Scientist: This site sets greasy helical surfaces beside arginines and a lysine, so a binder must cover hydrocarbon while accommodating charge. The target is tyrosine 3-monooxygenase/tryptophan 5-monooxygenase activation protein, beta polypeptide b, from Gnathostomata.

Target: MDIECDLVQKAKLAEQAERYDDMAAAMKAVTEGGVELSNEERNLLSVAFKNVVGARRSSWRVISSIEQKTEGNEKKQQMAREYREKIETELQDICNDVLVSALLSLHLLNLL

Starting minibinder: SSFEILIKLAEELLDLAFAIFDGDSDEEILKKLSKAIPQLQSIIEDEDVSEDTKKFAKKLFKYAKILFKIVKKRYKKKKNQ

Colleague: The structures and outcomes here are all computational predictions, with no change in binding actually measured. Each round edits the parent, the best binder so far.

Scientist: Round one is F18H in binder helix 1, where phenylalanine rests on target R42, L45, S46 and A102. What happens?

Colleague: The calculation is indifferent. Histidine keeps only R42 and S46, suggesting that the greasy contacts here are dispensable. The parent stays.

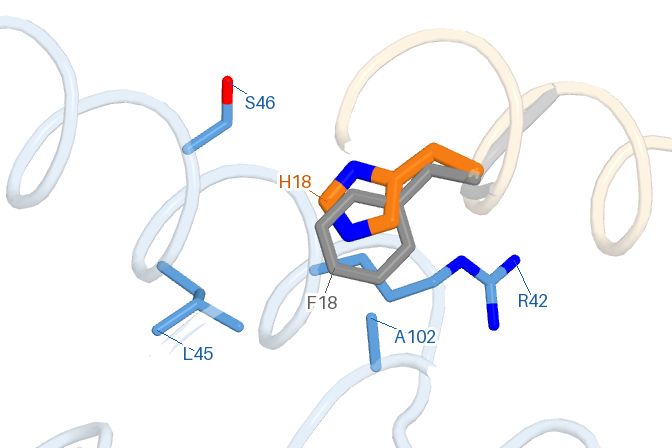
F18H near target R42, L45, S46 and A102, with the old side chain gray, the new orange and target residues blue. Each close-up shows one of several predicted models, with close polar atoms joined by dashes; the text goes by what most predictions agree on, which may be fewer bonds.

Scientist: What about E11Q, L13I, A17Q and R74L? E11 touches target F49 and salt-bridges R57, L13 meets L99, A17 grazes A102 and L106, and R74 has no steady partner.

Colleague: The set underperforms in silico. Q11 keeps F49 but trades the salt bridge for a hydrogen bond, and I13 loses L99. Those losses may outweigh Q17 bonding to the target's A102 backbone and L74 reaching L111.

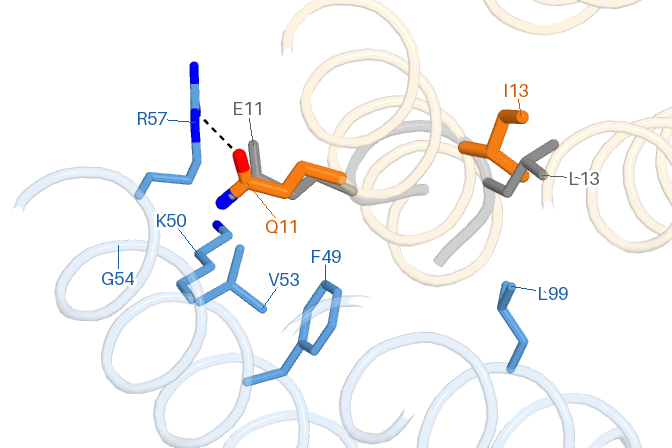
E11Q and L13I near target F49, V53, R57 and L99.

Scientist: And E11D alone, shortening the side chain that meets target F49 and R57?

Colleague: It is disfavored by the calculation. Aspartate still pairs with R57, but the binder shifts and both D11 and L14 lose target F49. Charge alone seems insufficient.

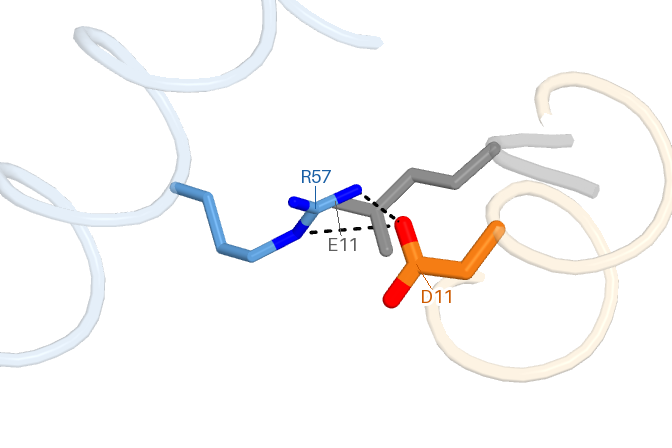
E11D near target R57, with the old binder overlaid on the new pose.

Scientist: Take E4Y, I7L, F18W and I70M. E4 meets target W60 and R61, I7 meets L91, F18 lies by R42 and S46, and I70 covers L106.

Colleague: They tie in silico, so the parent remains. Y4 hydrogen-bonds to target R61 and W18 to S46, while L7 adds R57 and M70 adds L112. These gains may offset losing E4's salt bridge.

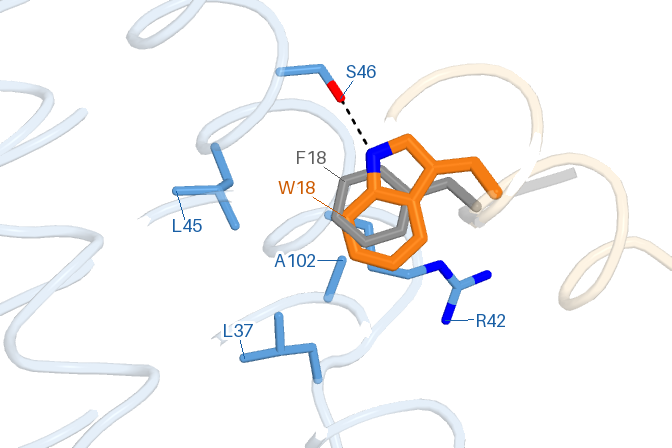
F18W near target R42, L45, S46 and A102.

Scientist: In binder helix 3, L67 leans on target L103. How does L67V fare?

Colleague: Valine underperforms in silico. It touches L106 instead. Branching next to the backbone shortens its reach and suits helices less, and either could matter.

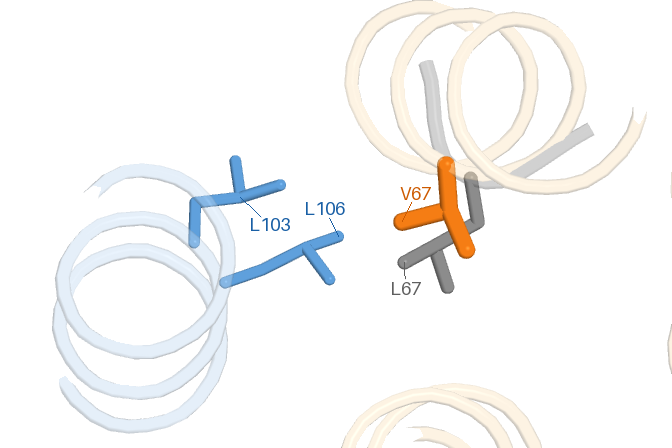
L67V near target L103 and L106.

Scientist: Suppose L67V joins L13E, F21L and K59Q. L13 meets target L99, F21 spans R42, S105, L106 and L109, and K59 brushes N96.

Colleague: The calculation strongly disfavors that. The pose moves, L21 slides to target L45 and A102, and E13 puts charge against greasy L99. That mismatch may compound the valine's cost.

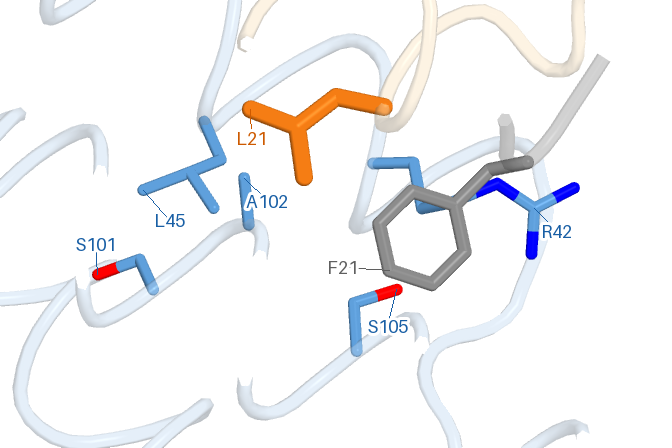
F21L near target R42, L45, A102 and S105, with the old binder overlaid on the new pose.

Scientist: How about F18P, K59D, I66A and L67I? F18 sits by target R42 and S46, K59 grazes N96, and I66 grazes L103, which L67 presses against.

Colleague: This round underperforms badly in silico. P18 only skims target S46, and I67 swaps L103 for L106. Proline disrupts helical hydrogen bonding, making it a suspect, though it isn't isolated.

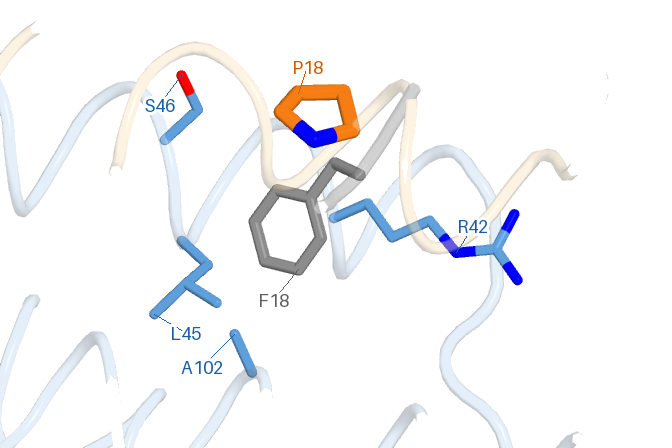
F18P near target R42, L45, S46 and A102.

Scientist: Consider E11H, D15T, F21L and Y63V. E11 holds target F49 and R57, D15 pairs with K50, and F21 covers the L106 patch. Y63 hydrogen-bonds to N96 and meets L99, V100 and L103.

Colleague: The calculation sees little difference, and the parent stands. Both salt bridges go and V63 retains only L103, though binder D22 gains target R42. H11 keeps F49 and L21 keeps its patch, which may be enough.

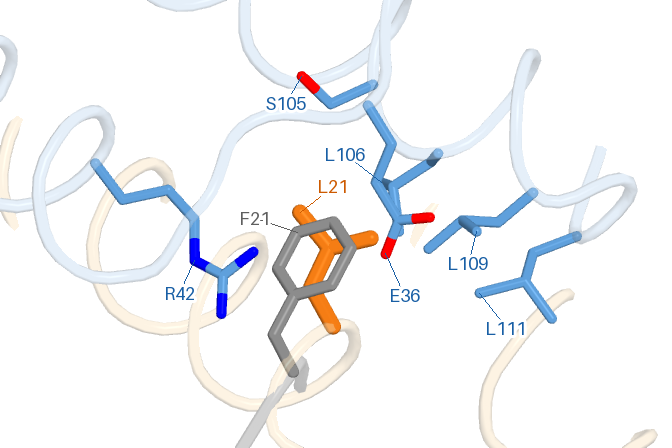
F21L near target R42, S105, L106 and L109.

Scientist: What of F3M, E11S, L67I and R74M? F3 nestles among target W60, E88, L91 and Q92. E11 holds F49 and R57, L67 meets L103, and R74 lacks a steady contact.

Colleague: The combination is disfavored by the calculation. The binder shifts, M3 keeps only target E88, S11 loses F49 and I67 loses L103. Weakened packing is plausible, with no single culprit.

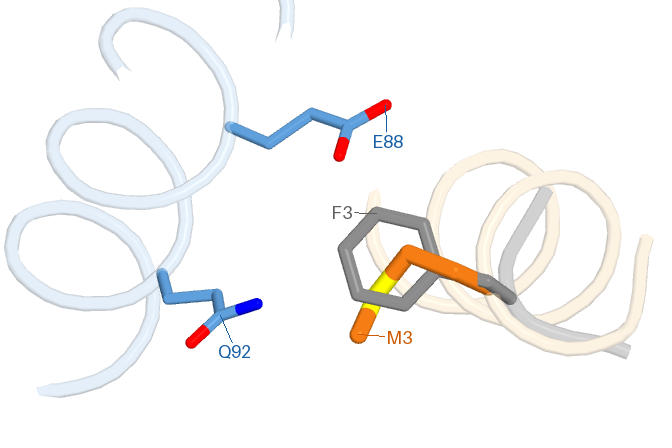
F3M near target E88 and Q92, with the old binder overlaid on the new pose.

Scientist: And E11M alone, at that same contact with target F49 and R57?

Colleague: It underperforms sharply in silico. Methionine lies on V53 and R57, with neither the salt bridge nor F49. Since the E11H design tolerates losing the charge, leaving F49 may matter more.

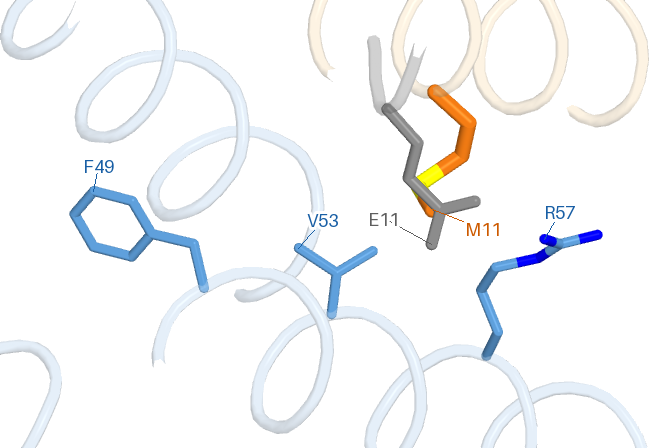
E11M near target F49, V53 and R57.

Scientist: What does F21M do, where the ring spans target R42, S105, L106 and L109?

Colleague: It is favored by the calculation and becomes the parent. Methionine keeps those partners and takes over target A102 from binder F18, perhaps because a flexible chain fits better. Binder D22 also pairs with target R42, and I66 meets L103.

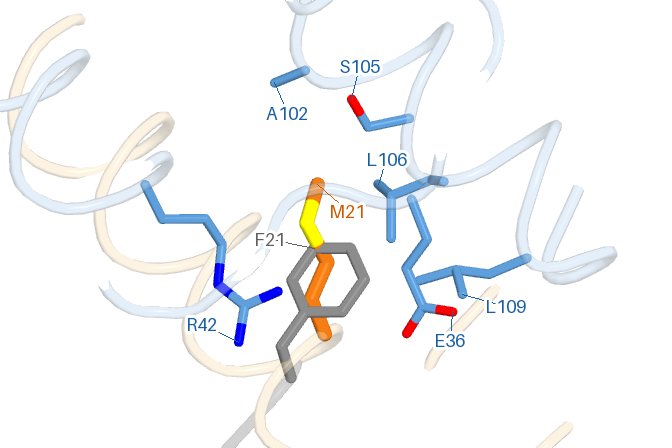
F21M near target R42, A102, S105, L106 and L109.

Scientist: Then K8D, D48N, K59R and Y63F? K8 and the loop residue D48 have no steady partners, K59 brushes target N96, and Y63 now rests on L99 and L103.

Colleague: Together they outperform in silico and are all carried forward. D8 salt-bridges target R57 and F63 adds A102, while N48 stays clear and R59 makes only glancing contact. An acid near arginine and a greasier ring among leucines both make sense, but neither earns sole credit.

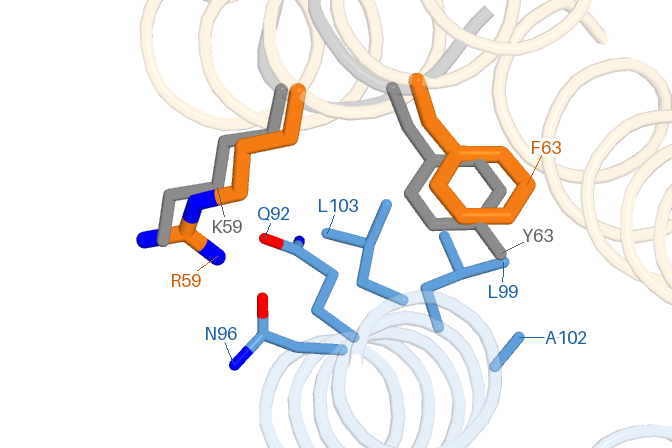
Y63F and K59R near target Q92, N96, L99, A102 and L103.

Scientist: Take D15Q, D22N, L67F and K73S. The aspartates pair with target K50 and R42, L67 now just grazes L106, and K73 has no steady contact.

Colleague: It's a draw in silico, leaving the parent unchanged. Q15 hydrogen-bonds to target S46 and N22 to R42, while F67 covers L99 and L106. These may compensate for the lost salt bridges.

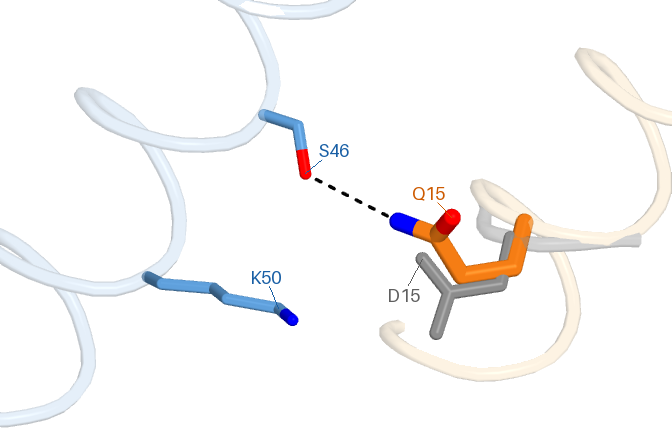
D15Q near target S46 and K50.

Scientist: Binder A10 sits against target C95. What about A10R?

Colleague: The calculation disfavors it heavily. Arginine merely brushes L91, the pose shifts, and binder F3 loses target W60, E88 and L91. There is probably no room for a long, charged chain.

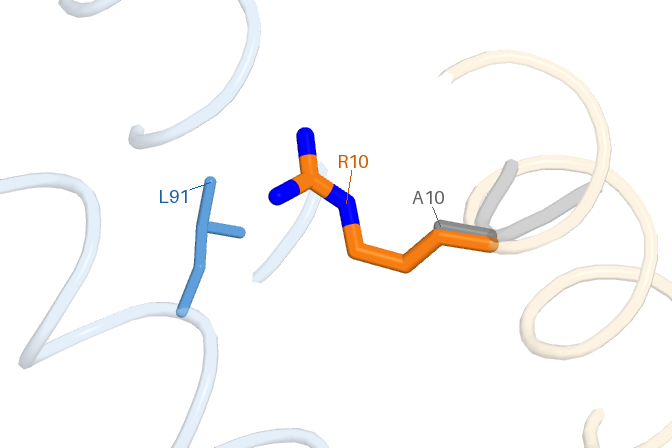
A10R near target L91, with the old binder overlaid on the new pose.

Scientist: And F3N, replacing the ring among target W60, E88, L91 and Q92?

Colleague: That underperforms by a wide margin in silico. Asparagine only skims E88 and Q92, and is likely too small and polar to cover W60 and L91.

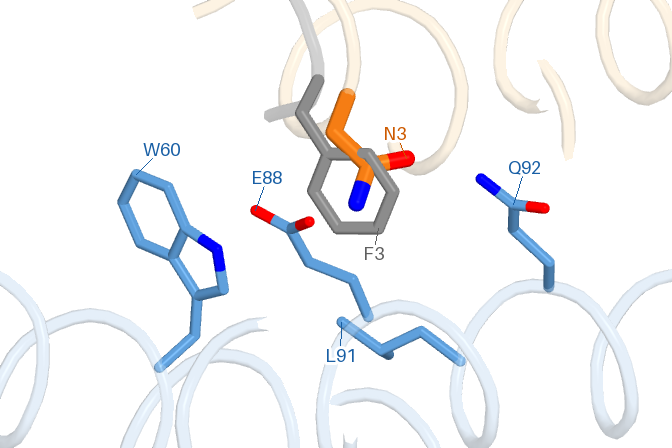
F3N near target W60, E88, L91 and Q92.

Scientist: What about F3I, against the same target residues?

Colleague: The calculation rates it level with the parent, which stays. Isoleucine loses L91 but keeps W60, unlike methionine or asparagine. Hydrophobic cover of W60 seems more important than aromaticity.

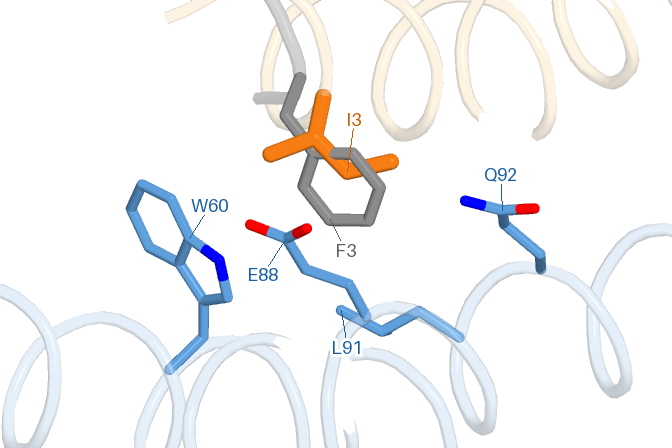
F3I near target W60, E88, L91 and Q92.

Scientist: Which design is best overall?

Colleague: The one carrying F21M, K8D, D48N, K59R and Y63F, which outperforms the start in silico with a confidently predicted interface.

Final binder: SSFEILIDLAEELLDLAFAIMDGDSDEEILKKLSKAIPQLQSIIEDENVSEDTKKFAKRLFKFAKILFKIVKKRYKKKKNQ

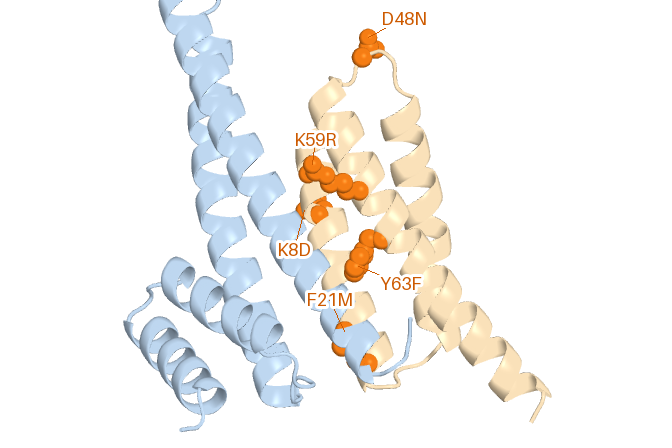
The final complex, with the target pale blue, the binder pale orange and changed side chains as orange spheres.

Scientist: So what does this target want?

Colleague: The predictions favor phenylalanine or isoleucine at binder position 3 against target W60, a small residue at 10 against C95, and a side chain at 11 that reaches F49, as glutamate does. They favor methionine at 21 over the target's L106 patch and, less certainly, phenylalanine at 63 by L99 and L103 with an acid at 8 facing R57. Position 18 accepts various aromatic rings, and the salt bridges from 15 and 22 look replaceable. The predictions argue against asparagine at 3, arginine at 10, aspartate or methionine at 11, valine at 67 and, probably, proline within helix 1.